# Redesigning a helical binder for a GrpB-family protein, one mutation at a time

The target is a GrpB domain from Actinomycetes, a predicted nucleotidyltransferase of the UPF0157 family; the sequence shown may be one domain of the full protein.

Target sequence: MTDRPAWATEPVEVLPADPEWQRLGEELCRTVQGTLARWLVAPVEHVGPTAVPGLAARPVLGLQAAVADLGCAPAAALALGDDRHLVPADLDARPWRRFLVHVVDDARAAHLHLLPAGSERWAEQLAFRDALRRDPDLVQRYAVLEQRLAAEHADDREAYTAGKEGFVSAVLGRPPTQSRPPSPPPDVRGRAGGAAAPPRR

Starting binder sequence: SRRERLLAKLEEVVDYFKGEDLLTDEEDDMFNNFMQKLSTTDDDDDDDDDDIKEELIELVAEFSKLSSRDAFQ

Predicted structure:
Amino acid sequence: MTDRPAWATEPVEVLPADPEWQRLGEELCRTVQGTLARWLVAPVEHVGPTAVPGLAARPVLGLQAAVADLGCAPAAALALGDDRHLVPADLDARPWRRFLVHVVDDARAAHLHLLPAGSERWAEQLAFRDALRRDPDLVQRYAVLEQRLAAEHADDREAYTAGKEGFVSAVLGRPPTQSRPPSPPPDVRGRAGGAAAPPRR
Amino acid sequence: SRRERLLAKLEEVVDYFKGEDLLTDEEDDMFNNFMQKLSTTDDDDDDDDDDIKEELIELVAEFSKLSSRDAFQ
């Protein structure tokens, strides 16, 4: 049985806010935007909790890029280089995006979401980020939620991510979209590793 | 080296297409031939590597368009 890479099985750990995250996110957005220019239909955006000053977070920079066609993902991964890994679509199980993981020193440094032009998820991620940027009470409440979820789901990154969904929907005043993936059933048969784990066949 | 990293990245991309069951035998042969070309090309000129990388990106982008062969395509 082949072991998964360490970055695919990292425990969830929320760290204190670090002002370098906003600087690094802006810098990474410019780099990714330059590399992917031929496919982009909008500027690359820093999203997620590291895009919000003062917010404790997992130290993984979230980026999103809008493209005309998600089919560009393999070519985009090649252009981005050997430290960015395209997650197989059936393992990511989110047909509304393609997902790349930037790995530095065997740890996740950034996530890149490729989204189709006109995606509601593009607008929702920006609206959520911008709401938190404007409202310190929301920042405090989200940080409490993140810390609780990290304690409850330290070894289950997907459960950690899914647990944030209700808060995001409430801040946006919207129900979840139909394209959001459901939670997996509570059956342990045939468990796969993290997003970068090899496909089972 | 830069060449070795590019080859490893191409293999990852090819495995992505194979995991999606998106390659015909002819397309798989084209990828294998291109990887063999990279393996046998003199790698002491970094400018040639940039040109090869760009050609490879365009090839992979073209295969992505052709590989959109869902049941209703």

The structures are modelled, and every effect on binding reported here rests on a computed judgement of the interface, not on an experiment.

## Ser64 to Gly

Ser64 sat in helix 3 of the binder. The model gave the starting design no trustworthy pose, so the serine's contacts could not be described. The mutation replaced it with glycine, removing the side chain altogether.

It seemed, by prediction, that the Ser64 to Gly design bound the target more strongly than the starting design, and it became the current lead. In its pose, Gly64 came just within reach of the target's Gly71. A residue without a side chain may have let the helix lie close here, although there was no earlier pose to compare.

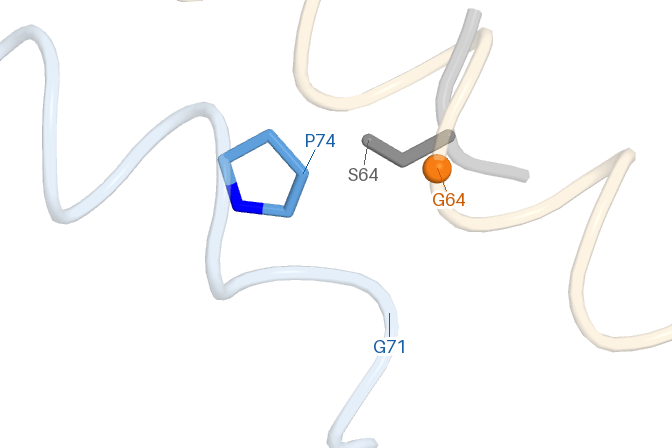
Close-up of Ser64 to Gly, with the old side chain in gray, the new residue in orange and the target's Gly71 and Pro74 in blue. Only one of the repeated predictions is pictured each time, with dashes for its possible hydrogen bonds; a bond that most other predictions lack is treated as absent in the text.

## Asp70 to Arg

Asp70 lay near the end of helix 3 and made no lasting contact with the target. The mutation reversed its charge, from negative to positive.

Once Asp70 to Arg was adopted, the binder was predicted to hold the target more tightly, and the mutation was carried forward. Arg70 made no lasting contact either, so the contacts do not explain the gain.

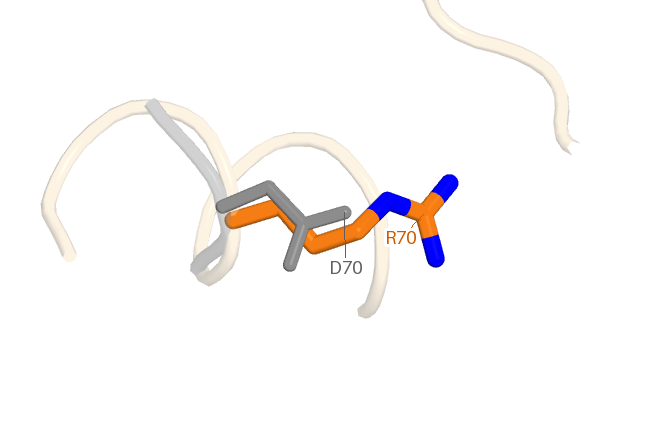
Close-up of Asp70 to Arg, where no target residue is close enough to be drawn.

## Phe17 to Met

Phe17, in helix 1, packed against the target's Pro74. The mutation exchanged its rigid aromatic ring for a slimmer, flexible chain that was still hydrophobic.

In the model, Phe17 to Met appeared to boost binding, and this design became the current lead. Met17 still packed against Pro74. Around it, the binder's Val13 gained contact with the target's Ala77 and Leu78, while Val60 lost its contact with Leu78. Methionine's flexibility may have let the neighboring residues settle better without giving up the proline.

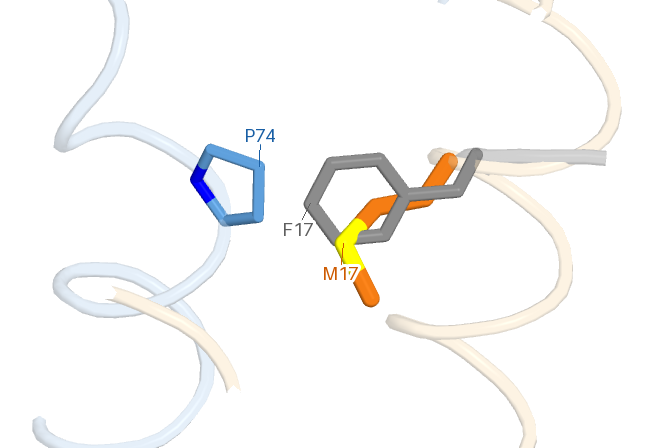
Close-up of Phe17 to Met beside the target's Pro74.

## Glu12 to His and Met17 to Ile

Two mutations in helix 1 were made together. Glu12 hydrogen-bonded to the target's His85, and Met17 packed against Pro74. Histidine replaced the first, and isoleucine, which is branched and stiffer, replaced the second.

Relative to the current lead, the predicted affinity of this design was lowered, and by a wide margin, so the lead stayed as it was. The model no longer gave a pose that could be trusted, which leaves no contacts to explain the drop. Nor can the blame be divided between the two mutations.

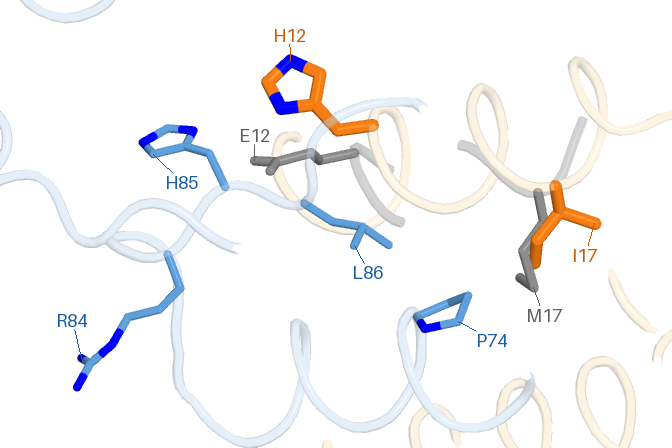
Close-up of Glu12 to His and Met17 to Ile, with the target's Pro74, Arg84, His85 and Leu86.

## Lys53 to Val

Lys53, in helix 3, laid its side chain against the target's Ala79. The mutation put a shorter, uncharged valine in its place.

It seemed that the Lys53 to Val design would bind the target less strongly than the current lead, which was kept. Val53 had no lasting contact with the target, and the binder's Lys9 and Val13 both lost their packing on Ala77. Valine was probably too short to cover Ala79 as the lysine had.

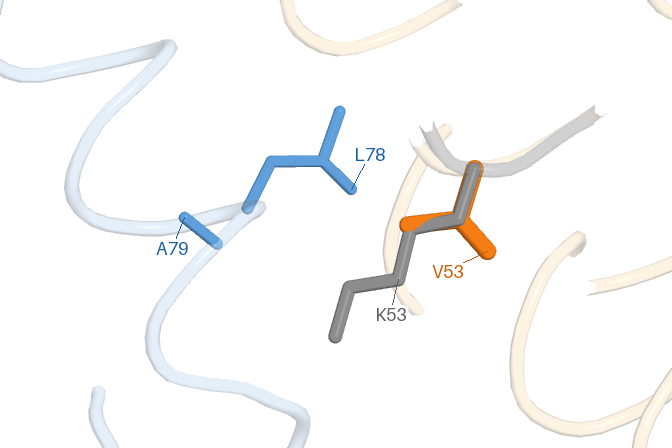
Close-up of Lys53 to Val, with the target's Leu78 and Ala79.

## Arg5 to Gln, Tyr16 to Glu and Asp21 to Leu

Three mutations came together. In helix 1, Arg5 grazed the target's Asp82, and Tyr16 packed against Pro74, Leu86 and Pro88. Asp21, in the loop that follows, had no lasting contact.

With all three adopted, the binder was predicted to hold the target far more loosely, and the current lead was unchanged. Glu16 only brushed Leu86, while Gln5 and Leu21 made no lasting contact. Lys9 lost its packing on Ala77 and Gly81 and its hydrogen bond to the backbone of Arg84. New contacts formed as well: Glu20 packed on Pro88 and made a salt bridge with the target's Arg98, and Leu56 packed on Leu78. Putting a charged chain where an aromatic ring had covered a hydrophobic patch is a plausible cause, but the trio was never separated.

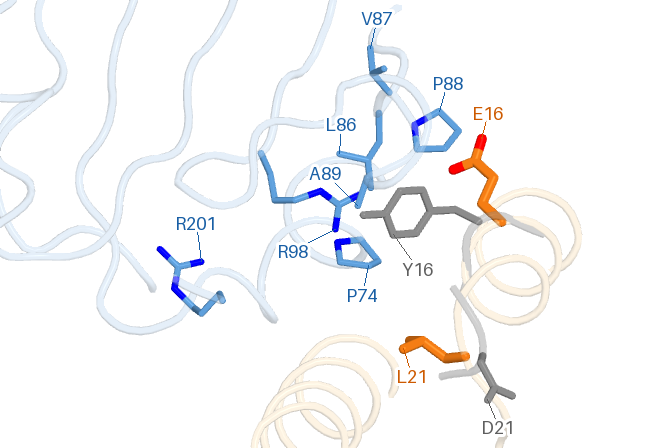
Close-up of Tyr16 to Glu and Asp21 to Leu, with target residues including Pro74, Leu86, Pro88 and Arg98.

## Lys9 to His and Asp49 to Val

Lys9, in helix 1, packed against the target's Ala77, Leu78, Gly81 and Asp82, and its side chain hydrogen-bonded to the backbones of Gly81 and Arg84. Asp49, in helix 3, made no lasting contact. Histidine and valine replaced them in a single design.

By the model's estimate, the pair appeared to boost binding, and both mutations were carried forward. His9 kept its packing on Leu78, Gly81 and Asp82 and its bond to the backbone of Gly81, but lost Ala77 and Arg84. Val49 touched nothing lastingly, and Val13 lost Ala77. With fewer contacts than before, the improvement is not explained by them, and the credit cannot be divided.

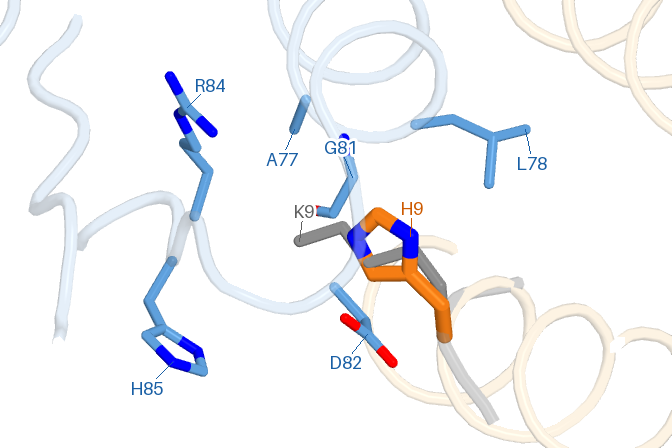
Close-up of Lys9 to His, with the target's Ala77, Leu78, Gly81, Asp82, Arg84 and His85.

## Gly19 to Gln, Phe31 to Leu and Phe72 to Ala

Gly19 lay in helix 1, Phe31 in helix 2 and Phe72 in helix 3. None had a lasting contact with the target. The three mutations were made together.

Relative to the current lead, the predicted affinity of this design was raised, and all three mutations were carried forward. Gln19 packed against the target's Pro88 and hydrogen-bonded to Asp90, while Leu31 and Ala72 stayed clear of the target. The binder's Glu20 no longer sat close to Asp90, which carries the same charge. A neutral, polar glutamine suits the space beside an acidic residue, but this design cannot show which of the three mutations mattered.

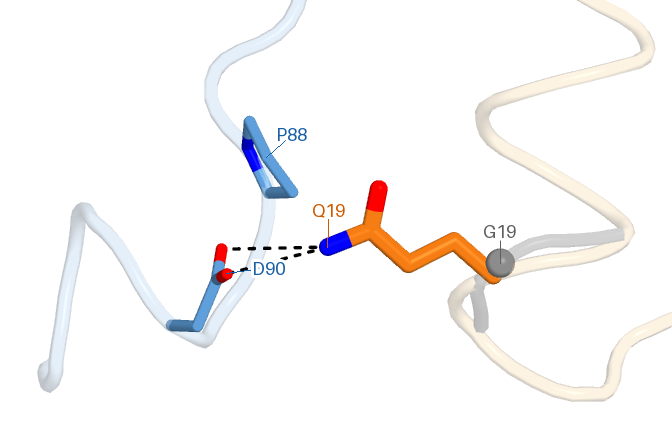
Close-up of Gly19 to Gln, with the target's Pro88 and Asp90.

## Glu12 to Arg

Glu12 again hydrogen-bonded to the target's His85. This time arginine replaced it, reversing the charge.

It seemed that the Glu12 to Arg design would bind the target about as strongly as the current lead, which was retained. Arg12 still hydrogen-bonded to His85 and added a bond to the backbone of Asp82. Both side chains are long and polar enough to reach the histidine, which may be why the change cost nothing.

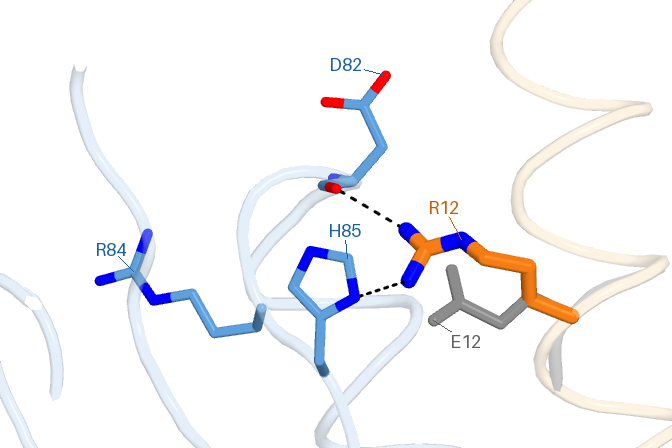
Close-up of Glu12 to Arg, with the target's Asp82, Arg84 and His85.

## Glu54 to Asp

Glu54, in helix 3, formed a salt bridge with the target's Arg38. Aspartate carries the same charge on a shorter side chain.

With this mutation, the binder was predicted to hold the target much as before, and the current lead was kept. Asp54 made no lasting contact, probably because it was too short to reach Arg38. Losing the salt bridge had no clear predicted cost.

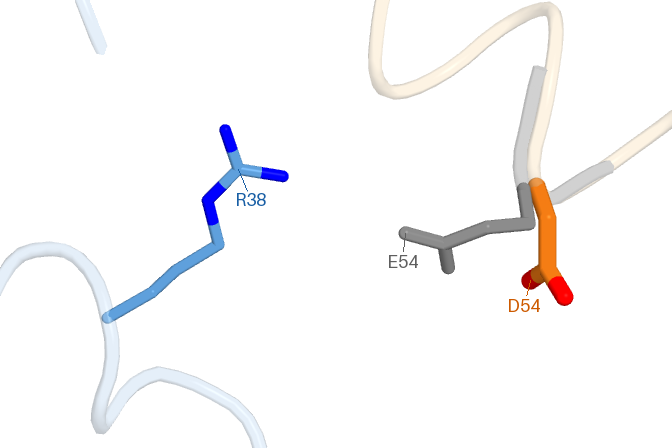
Close-up of Glu54 to Asp, with the target's Arg38.

## Ile57 to Thr

Ile57, in helix 3, packed against the target's Trp39, Leu78 and Ala79. Threonine is similar in shape but smaller and more polar.

In the model, Ile57 to Thr appeared to be neutral, and the current lead stayed in place. Thr57 held on to Trp39 and picked up Ala75, while Lys53 packed against Ala79. These contacts may have made up for the hydrophobic surface that was lost.

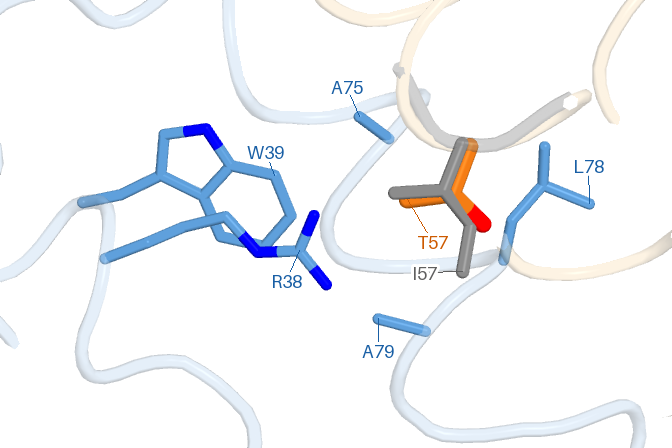
Close-up of Ile57 to Thr, with the target's Arg38, Trp39, Ala75, Leu78 and Ala79.

## Gly64 to Ala

Gly64 lightly touched the target's Asp69 and Gly71. The mutation added a single methyl group.

Relative to the current lead, the predicted affinity of this design was lowered, and the glycine was kept. Ala64 packed against Gly71, Arg5 packed on Asp82, and His9 gained a hydrogen bond to the backbone of Arg84. In exchange, Glu20 lost Pro88 and Ser68 lost its hydrogen bond to Asp69. Even a methyl group may have been too bulky for so close a spot, shifting the contacts around it.

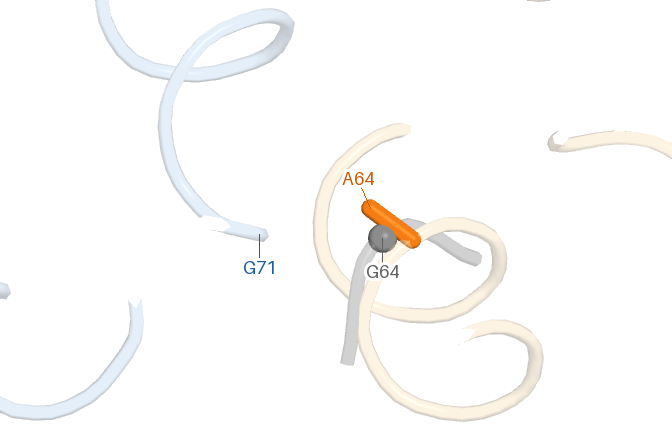
Close-up of Gly64 to Ala, with the target's Gly71.

## Ala61 to Ile

Ala61, in helix 3, lightly touched the target's Trp39 and Ala75. Isoleucine offered a much larger hydrophobic side chain.

It seemed that the Ala61 to Ile design would bind the target less strongly than the current lead, which remained unchanged. Ile61 did pack against Arg38, Trp39 and Ala75. Arg5 also gained Asp82, His9 the backbone of Arg84, and Tyr16 Val87, while Glu20 lost Pro88. The extra bulk may have forced the binder into a less favorable fit despite the added contacts.

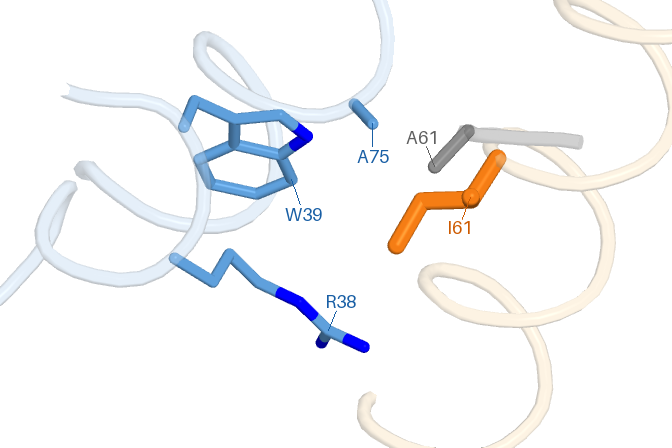
Close-up of Ala61 to Ile, with the target's Arg38, Trp39 and Ala75.

## Gln19 to Ala

Gln19 packed against the target's Pro88 and hydrogen-bonded to Asp90. Alanine removed most of that side chain.

With alanine in place, the binder was predicted to hold the target as before, and the current lead kept its glutamine. Ala19 had no lasting contact. The glutamine's interactions therefore seem to have added little, perhaps because a polar contact gained in binding replaces one with water.

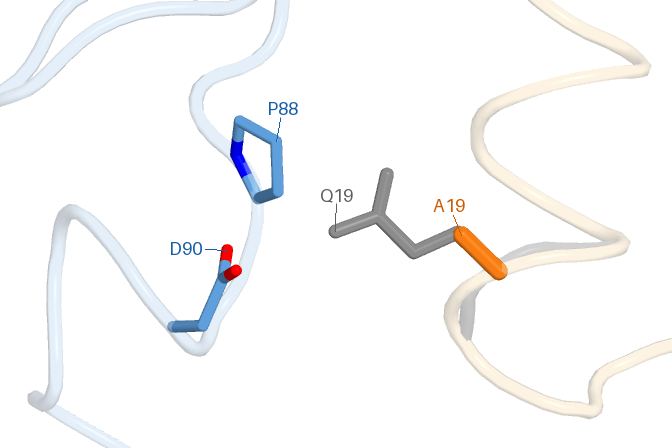
Close-up of Gln19 to Ala, with the target's Pro88 and Asp90.

## Glu54 to Arg

Glu54 formed its salt bridge with the target's Arg38. Arginine would place a positive charge where a negative one had been.

In the model, Glu54 to Arg appeared to be neutral, and the current lead was kept. Arg54 made no lasting contact, as might be expected of two like charges. As with aspartate, losing the salt bridge made no clear difference.

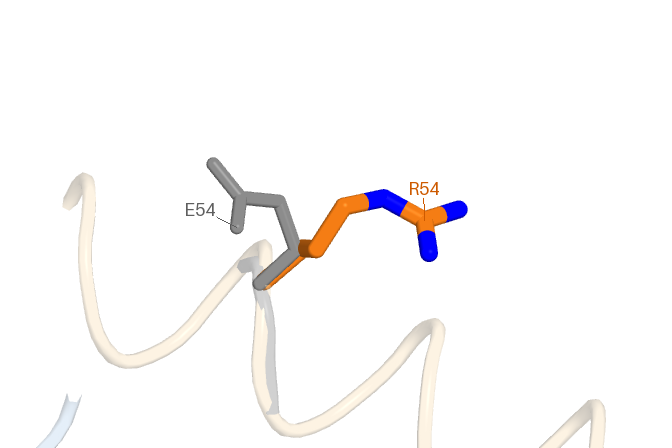
Close-up of Glu54 to Arg, with the old binder laid onto the new pose and no target residue close enough to be drawn.

## Arg5 to Lys and Leu10 to Ser

Arg5 made a salt bridge with the target's Asp82, and Leu10 packed on Leu78. Lysine kept the positive charge at the first position, while serine gave up the hydrophobic chain at the second.

Relative to the current lead, the predicted affinity of this design was neither raised nor lowered, and neither mutation was adopted. Lys5 and Ser10 only skimmed the residues their predecessors had held, but Leu56 now packed on Leu78, which may have compensated. Opposing effects from the two mutations cannot be ruled out.

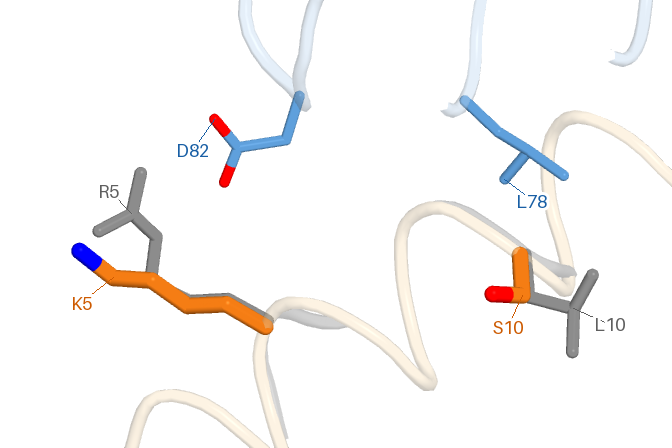
Close-up of Arg5 to Lys and Leu10 to Ser, with the target's Leu78 and Asp82.

## Glu58 to Lys

Glu58, in helix 3, lightly touched the target's Arg38. Lysine reversed its charge.

It seemed that the Glu58 to Lys design would bind the target about as strongly as the current lead, which was not replaced. Lys58 touched Arg38 just as lightly. So slight a contact probably contributes little with either charge.

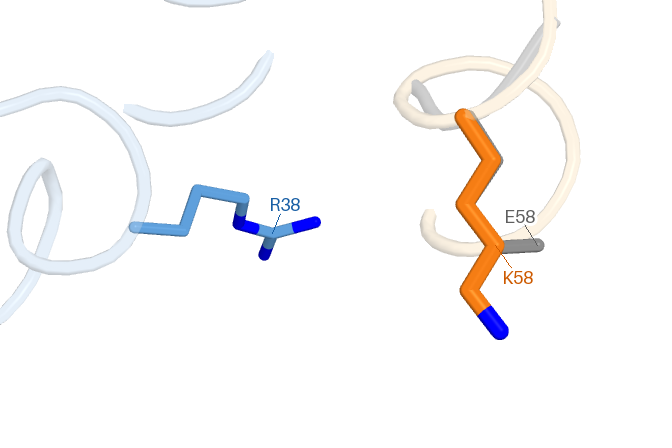
Close-up of Glu58 to Lys, with the old binder laid onto the new pose and the target's Arg38.

## Leu56 to Phe and Lys65 to Trp

In helix 3, Leu56 grazed the target's Leu78, and Lys65 grazed Asp69 and Gly71. Two bulky aromatic residues replaced them together.

With both adopted, the binder was predicted to hold the target far more loosely, and the current lead stood. Phe56 packed on Leu78, but Trp65 had no lasting contact. Leu6 gained Leu78, His9 the backbone of Arg84, and Tyr16 Val87. Meanwhile Ile57 lost Leu78 and Ala79, and Gln19 lost its hydrogen bond to Asp90. The added bulk may have disturbed how helix 3 sat, though either mutation could be responsible.

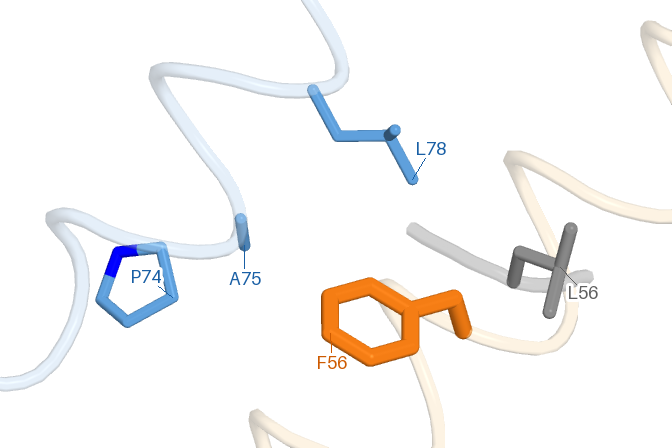
Close-up of Leu56 to Phe, with the target's Pro74, Ala75 and Leu78.

## The best design

The best design was the one completed by Gly19 to Gln, Phe31 to Leu and Phe72 to Ala. It also carried Ser64 to Gly, Asp70 to Arg, Phe17 to Met, Lys9 to His and Asp49 to Val. It was predicted to bind far more strongly than the starting design, with a confidently modelled interface.

Final binder sequence: SRRERLLAHLEEVVDYMKQEDLLTDEEDDMLNNFMQKLSTTDDDDDDDVDDIKEELIELVAEFGKLSSRRAAQ

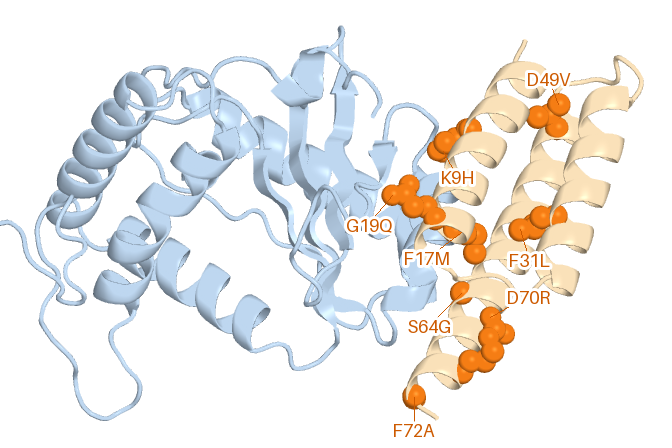
The whole final complex, with the target in pale blue, the binder in pale orange and the side chains that differ from the start as orange spheres.

## What this target wants from a binder

The predictions favor two binder helices, 1 and 3, laid over a hydrophobic patch formed by the target's Trp39, Pro74, Ala75, Leu78, Leu86 and Pro88. In the best design, Leu10, Val13, Tyr16, Met17, Ile57 and Val60 cover it. Position 17 favors flexible methionine over phenylalanine. Position 16 probably wants its aromatic ring, though glutamate was tried there only alongside other mutations. Position 57 accepts threonine as well as isoleucine.

Where helix 3 passes close to the target, small residues are favored: glycine at 64, over both serine and alanine, and alanine at 61, over isoleucine. Large aromatics at 56 and 65 are best avoided as a pair.

Around the rim, position 12 accepts glutamate or arginine, both able to reach His85. Lysine was favored over valine at 53, in an earlier lead. Histidine at 9 is supported only together with Val49. A positive charge at 5 suits Asp82, but its value was never isolated. Positions 19, 54 and 58 tolerated the single changes tried, so their polar contacts look dispensable.

The broader lesson is that more contacts did not reliably mean stronger predicted binding. Fit along the helices seemed to matter more than filling every gap.